# Binder design review for a DUF3788 family protein

A tryptophan, set beside a tyrosine in a loop, was the most distinctive residue of this site on a DUF3788 family protein from Eubacteriales. The site also included aromatic residues on strands and an acidic loop.

Target: MNEIKIEDYICEKLSLDEQKIALDFVDYLEKEKFIFVKDNGYWKDKIYYLIKYKNEAICFIVIKDPEEPENHWTAWSDDMDSKWLKEISEDEEIKKLAWKHVDLCGNCGSCSGGTRKVILGKEFEKVCGCTFRIDNPNSEDLKFMKIMVQIRKKEIAK

Starting binder: VEELRREIEAHFAAIPGASPSARHRHQRALDALYLELVAIVGEEEADRVLDEFARKHGIKPNR

Predicted structure:
Amino acid sequence: MNEIKIEDYICEKLSLDEQKIALDFVDYLEKEKFIFVKDNGYWKDKIYYLIKYKNEAICFIVIKDPEEPENHWTAWSDDMDSKWLKEISEDEEIKKLAWKHVDLCGNCGSCSGGTRKVILGKEFEKVCGCTFRIDNPNSEDLKFMKIMVQIRKKEIAK
Amino acid sequence: VEELRREIEAHFAAIPGASPSARHRHQRALDALYLELVAIVGEEEADRVLDEFARKHGIKPNR
Repeated sequence: MNEIKIEDYICEKLSLDEQKIALDFVDYLEKEKFIFVKDNGYWKDKIYYLIKYKNEAICFIVIKDPEEPENHWTAWSDDMDSKWLKEISEDEEIKKLAWKHVDLCGNCGSCSGGTRKVILGKEFEKVCGCTFRIDNPNSEDLKFMKIMVQIRKKEIAK
Repeated sequence: VEELRREIEAHFAAIPGASPSARHRHQRALDALYLELVAIVGEEEADRVLDEFARKHGIKPNR
């Protein structure tokens, strides 16, 4: 079993500026008792970590995907049917960030197509099964990422 | 096994035309199905099966 921690990949693969944001998120997740599971499936050359809380998948992180060299790291939600997507946040800045990162899927022919979702009070027609995708997160994105995983944690804890 | 093989190929078939986000979803699904196949036929045979489907659909095998 490979025991390389996500922090080691972050420090090896990302620039110092990128490390600040990625490590902040990882530290937040660890402090909040999330579990990191490295995906050891068929795609051995990809660095995937699945983030879980109480055995429920909430998001995952991809570091330096060889097939997407422009995306140094990506975080995206694993929340196909979560009721928390319908909650209305009082914070307008967070709403705008969430709406900015909605992953609209227009190309899923024979597999799953996008579905209509209400996200923080706004309706979107063709949302991909993984609702949010954030490539090369900046400091504002980091705030959104922390809020979204916390909302999901509270939903799972109910 | 035959149902599992069909599911695996369906995901490989969908990857060439997929957006980056859809590609990631298919690859994650393939990781889960791969592990199910490993439990039935072993790692060597599972690798061979997925490598064959990857090549059939113009996808670089991961090995």

The 63-residue minibinder met the target mainly through helix 2. All structures and binding effects described here were computed, and none was measured.

Trial 1. F12->Y, R28->E and L30->F brought a large predicted loss in complex formation. In helix 2, binder R28 had lain against target F60 and formed a salt bridge with target D78. Binder F12, in helix 1, had rested on target Y42 and W43, while binder L30 only grazed the latter. The variant could not be placed reliably. Putting an acid opposite an acid was a plausible cause, though no replacement was tested alone.

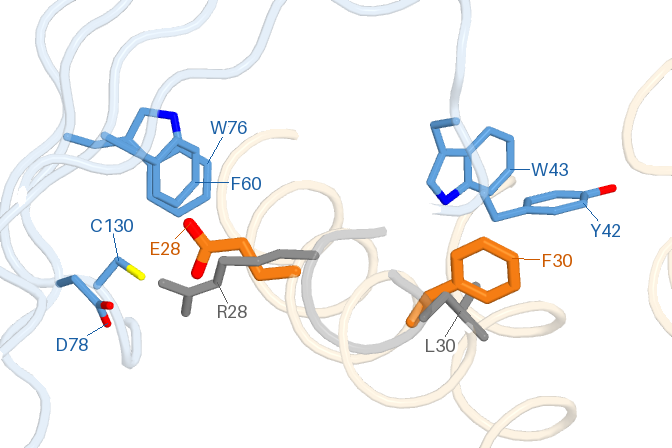
R28->E and L30->F overlaid on the earlier pose near target W43, F60 and D78, with old side chains gray, new ones orange and target residues blue. In every panel, a dashed line is a polar contact in that particular model; the description keeps to bonds found in a majority of the models.

Trial 2. The predicted affinity with D51->S trailed that of the running best by far. Binder D51, in helix 3, had touched and hydrogen-bonded to target Y42. No dependable pose emerged with serine, which was perhaps too short to keep that bond.

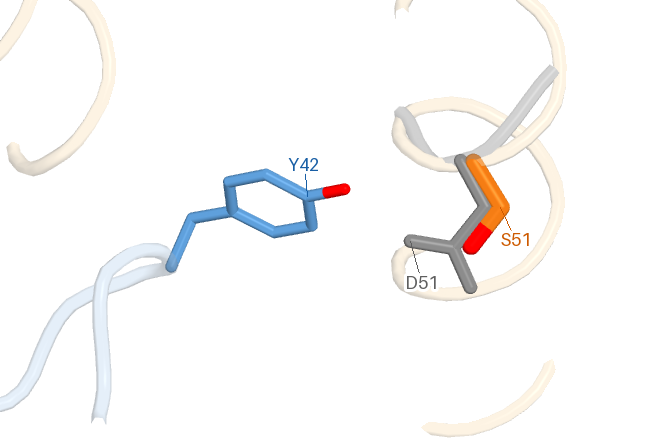
D51->S overlaid on the earlier pose beside target Y42.

Trial 3. In the R23->D and Q27->E variant, modelled binding was much weaker than in the running best. From helix 2, binder R23 had formed salt bridges with target D65, E67 and E68, and binder Q27 had hydrogen-bonded to target Y48 and E67. The new pose was uncertain, but this acidic loop probably repelled the added carboxylates.

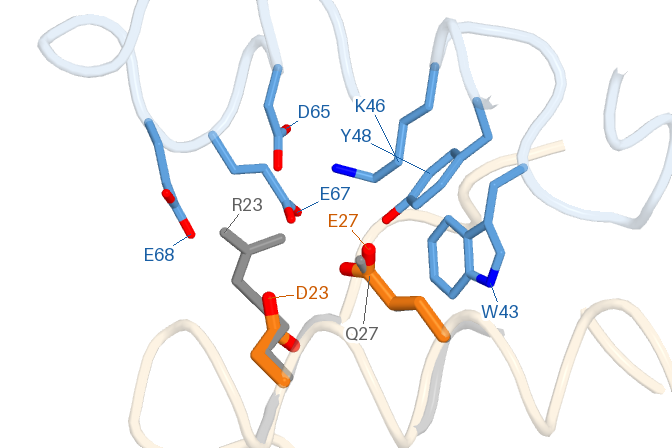
R23->D and Q27->E overlaid on the earlier pose near target Y48, D65, E67 and E68.

Trial 4. Computed affinity following D31->N, L50->F and N62->Y turned out higher, making this the running best. Binder D31, in helix 2, had sat close to target D39. Asparagine kept its hydrogen bonds to the backbone of target Y42 and W43 without the like charge. Binder F50, in helix 3, still lay on target Y42, while binder Y62, in the terminal loop, lost three backbone bonds and touched only target W43. Relief of repulsion was a likely contributor, but was never isolated.

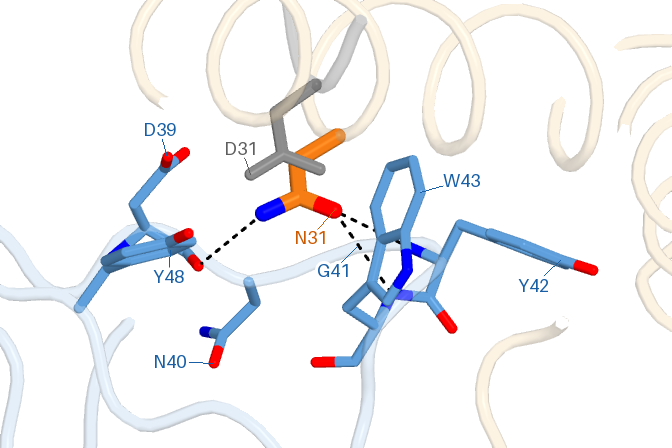
D31->N beside target D39, N40, G41, Y42 and W43.

Trial 5. D51->F caused a large predicted loss in complex formation. Phenylalanine could not replace the aspartate's hydrogen bond to target Y42, which may explain why the binder found no reliable placement.

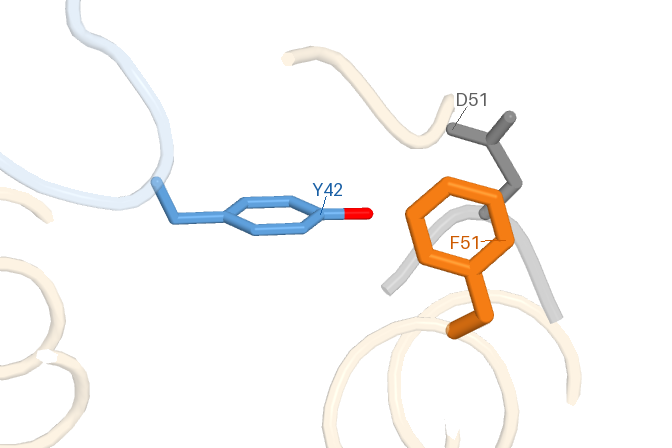
D51->F beside target Y42.

Trial 6. The expected affinity with D51->L and Y62->L trailed that of the running best. Binder L62 stayed against target W43, but binder L51 only brushed target Y42, and binder Y34 lost a hydrogen bond to target K44. Small, aromatic and aliphatic replacements of binder D51 had all accompanied losses, suggesting that its hydrogen bond mattered.

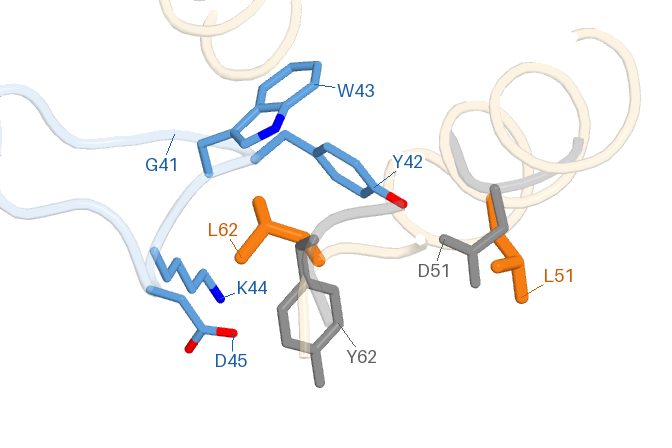
Y62->L and D51->L near target Y42, W43 and K44.

Trial 7. In the Q27->K variant, predicted binding was about as strong as in the running best, which was retained. Lysine stayed against target W43 and exchanged hydrogen bonds with target Y48 and E67 for a salt bridge to the latter, apparently an even trade.

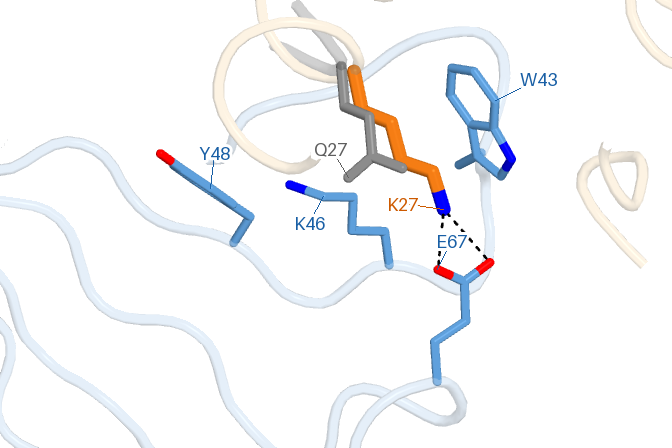
Q27->K among target W43, K46, Y48 and E67.

Trial 8. Modelled affinity following Y34->N and P61->M turned out far lower. Binder Y34, in helix 2, had covered target G41 and Y42 and hydrogen-bonded to target K44, whereas the binder's loop residue P61 hardly reached target Y42. Losing the ring was the likelier cause, although the variant gave no trustworthy pose.

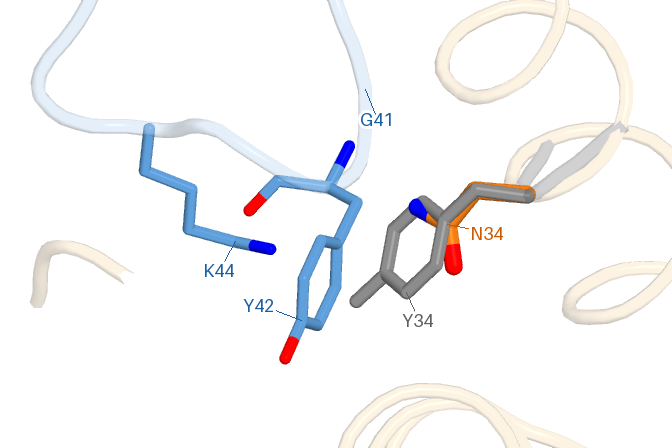
Y34->N overlaid on the earlier pose near target G41, Y42 and K44.

Trial 9. E36->I and Y62->R made essentially no predicted difference to complex formation, and neither was kept. Binder position 36, in helix 2, had no steady target contact before or after. Binder position 62 shifted from target W43 to Y42, adding a backbone hydrogen bond. Elsewhere, binder S21 gained a bond to target R133 and binder Y34 lost its bond to target K44, changes that may have balanced.

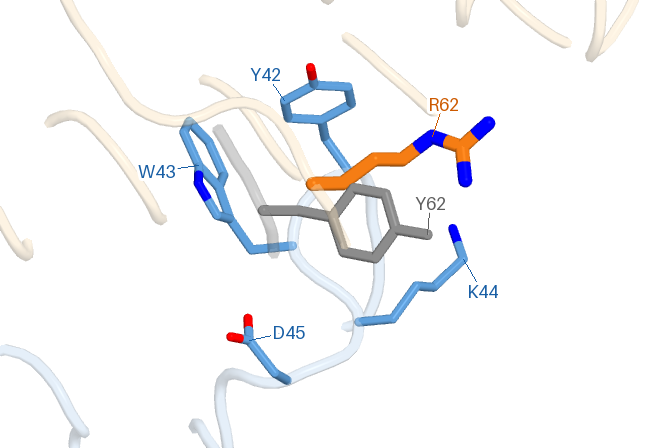
Y62->R beside target Y42, W43, K44 and D45.

Trial 10. The computed affinity with F12->I and H26->L fell below that of the running best. Binder F12 had leaned on target W43, but isoleucine made no lasting contact. Binder position 26, in helix 2, only skimmed target S110 in either form. Hydrogen bonds also rearranged, with binder N31 losing one to the backbone of target W43. The missing phenyl ring seemed the more probable cause.

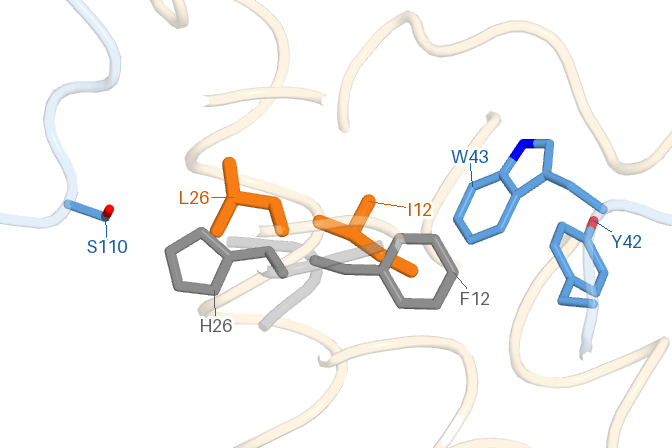
H26->L and F12->I with target Y42, W43 and S110.

Trial 11. In the Y34->E variant, predicted binding was far weaker than in the running best. No reliable pose remained. Glutamate offered a flexible, charged side chain where a flat ring had covered target G41 and Y42, presumably a poor match for that surface.

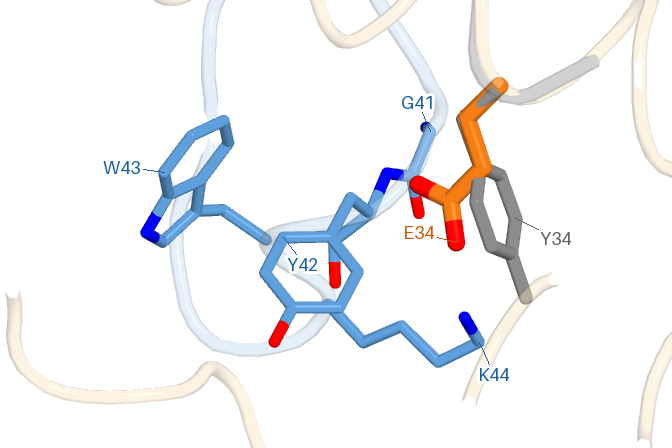
Y34->E overlaid on the earlier pose near target G41, Y42, W43 and K44.

Trial 12. Expected affinity following P20->R turned out higher, and the replacement was carried forward. In helix 2, proline had scarcely touched target R133. Arginine formed salt bridges with target E68 and D135, hydrogen-bonded to target T74 and lay against target N71. Reaching two acids apparently outweighed the nearby positive charge of target R133.

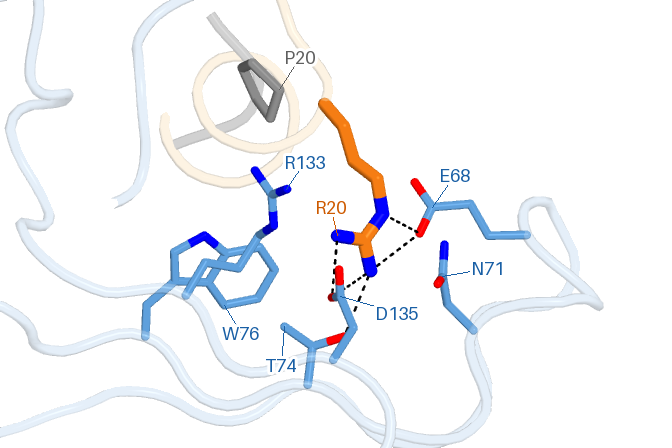
P20->R among target E68, N71, T74, R133 and D135.

Trial 13. H26->F left predicted complex formation about the same and was not adopted. In this running best, the histidine had hydrogen-bonded to target S110. Phenylalanine made no steady contact, suggesting that the bond contributed little.

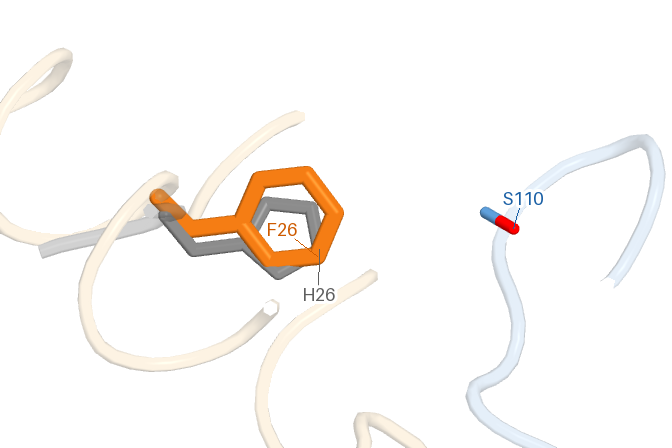
H26->F beside target S110.

Trial 14. The modelled affinity with Y34->L lagged far behind that of the running best. The variant could not be positioned with confidence. Leucine was hydrophobic, yet fared as the polar replacements had, suggesting that target G41 and Y42 favored a flat aromatic face. Leucine also lacked a hydroxyl for target K44.

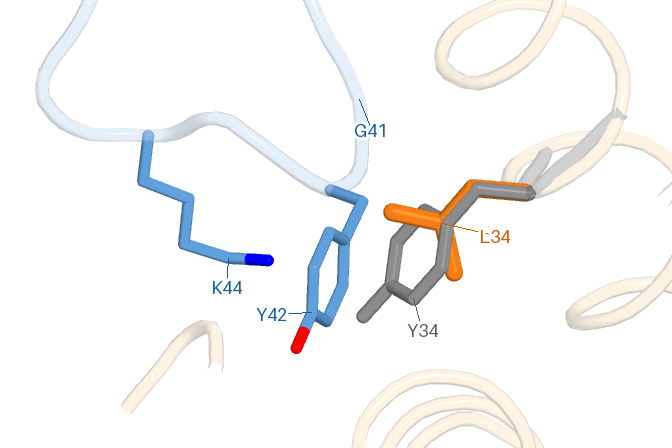
Y34->L overlaid on the earlier pose near target G41, Y42 and K44.

Trial 15. In the L30->M and Y62->P variant, predicted binding was stronger than in the running best, and both replacements were kept. Binder M30 settled against target W43, which leucine had only grazed. Binder P62 stayed on target Y42 and W43 but gave up a backbone hydrogen bond and contact with target K44. Methionine's reach or proline's stiffening of the loop could have helped, but the two were not separated.

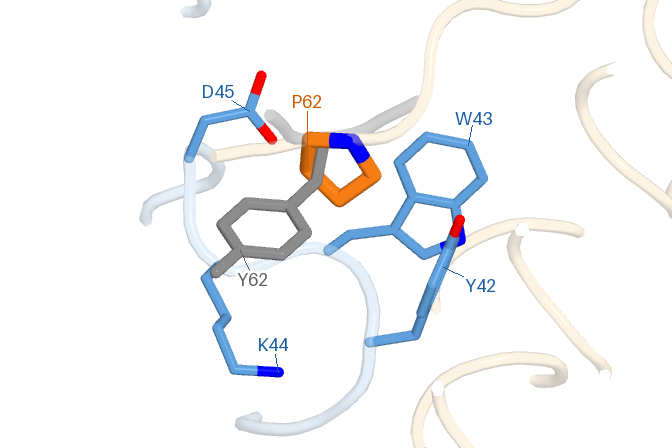
Y62->P beside target Y42, W43, K44 and D45.

Trial 16. Computed affinity following S21->T, H24->M and Y34->F, all in helix 2, turned out far lower. The pose shifted, though binder T21 kept serine's hydrogen bonds to target W76, D103 and R133. Binder H24 had hydrogen-bonded to target Y48 and E68 and nestled against target V62, D65 and W76, whereas methionine kept only the tryptophan contact. Binder F34 still covered target G41 and Y42 but lost the bond to target K44. That bond had vanished without net cost in trial 9, leaving histidine's removal the leading suspect.

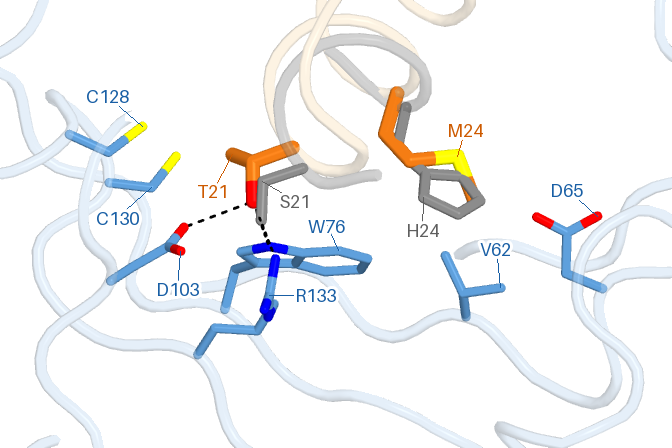
H24->M and S21->T near target V62, D65, W76, D103 and R133.

The best design overall came from trial 15 and carried P20->R, L30->M, D31->N, L50->F and N62->P. Its interface was confidently modelled, and its predicted binding was far better than that of the start.

Final binder: VEELRREIEAHFAAIPGASRSARHRHQRAMNALYLELVAIVGEEEADRVFDEFARKHGIKPPR

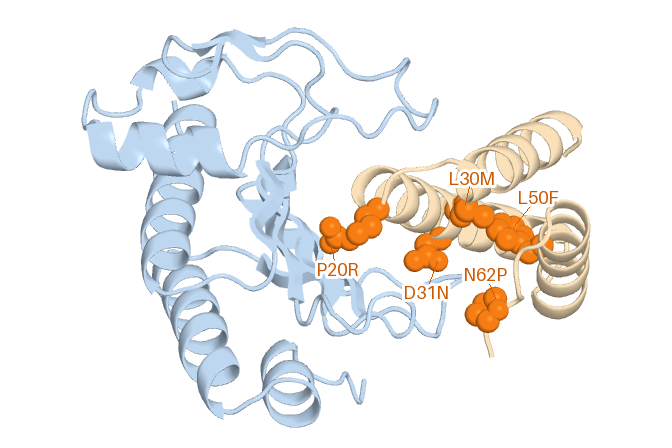
The final complex, with the target pale blue, the binder pale orange and side chains that differ from the start as orange spheres.

The predictions favored a binder that enclosed target Y42 and W43. On the binder, that meant aromatic rings at F12 and Y34, a hydrogen-bonding carboxylate at D51 and a neutral amide at N31 to meet the target's backbone. Binder M30, F50, I59 and P62 added nonpolar contact, though their separate contributions were unresolved. Toward the target's acids, the predictions favored arginine at binder positions 20, 23 and 28, with position 20 the only one tested alone. Binder S21 and H24 supplied hydrogen bonds among them, while binder positions 26, 27 and 36 tolerated some change. The predictions disfavored acidic side chains facing the target's acids, non-aromatic residues at binder position 34, replacement of binder D51 and, less certainly, loss of binder F12 or H24.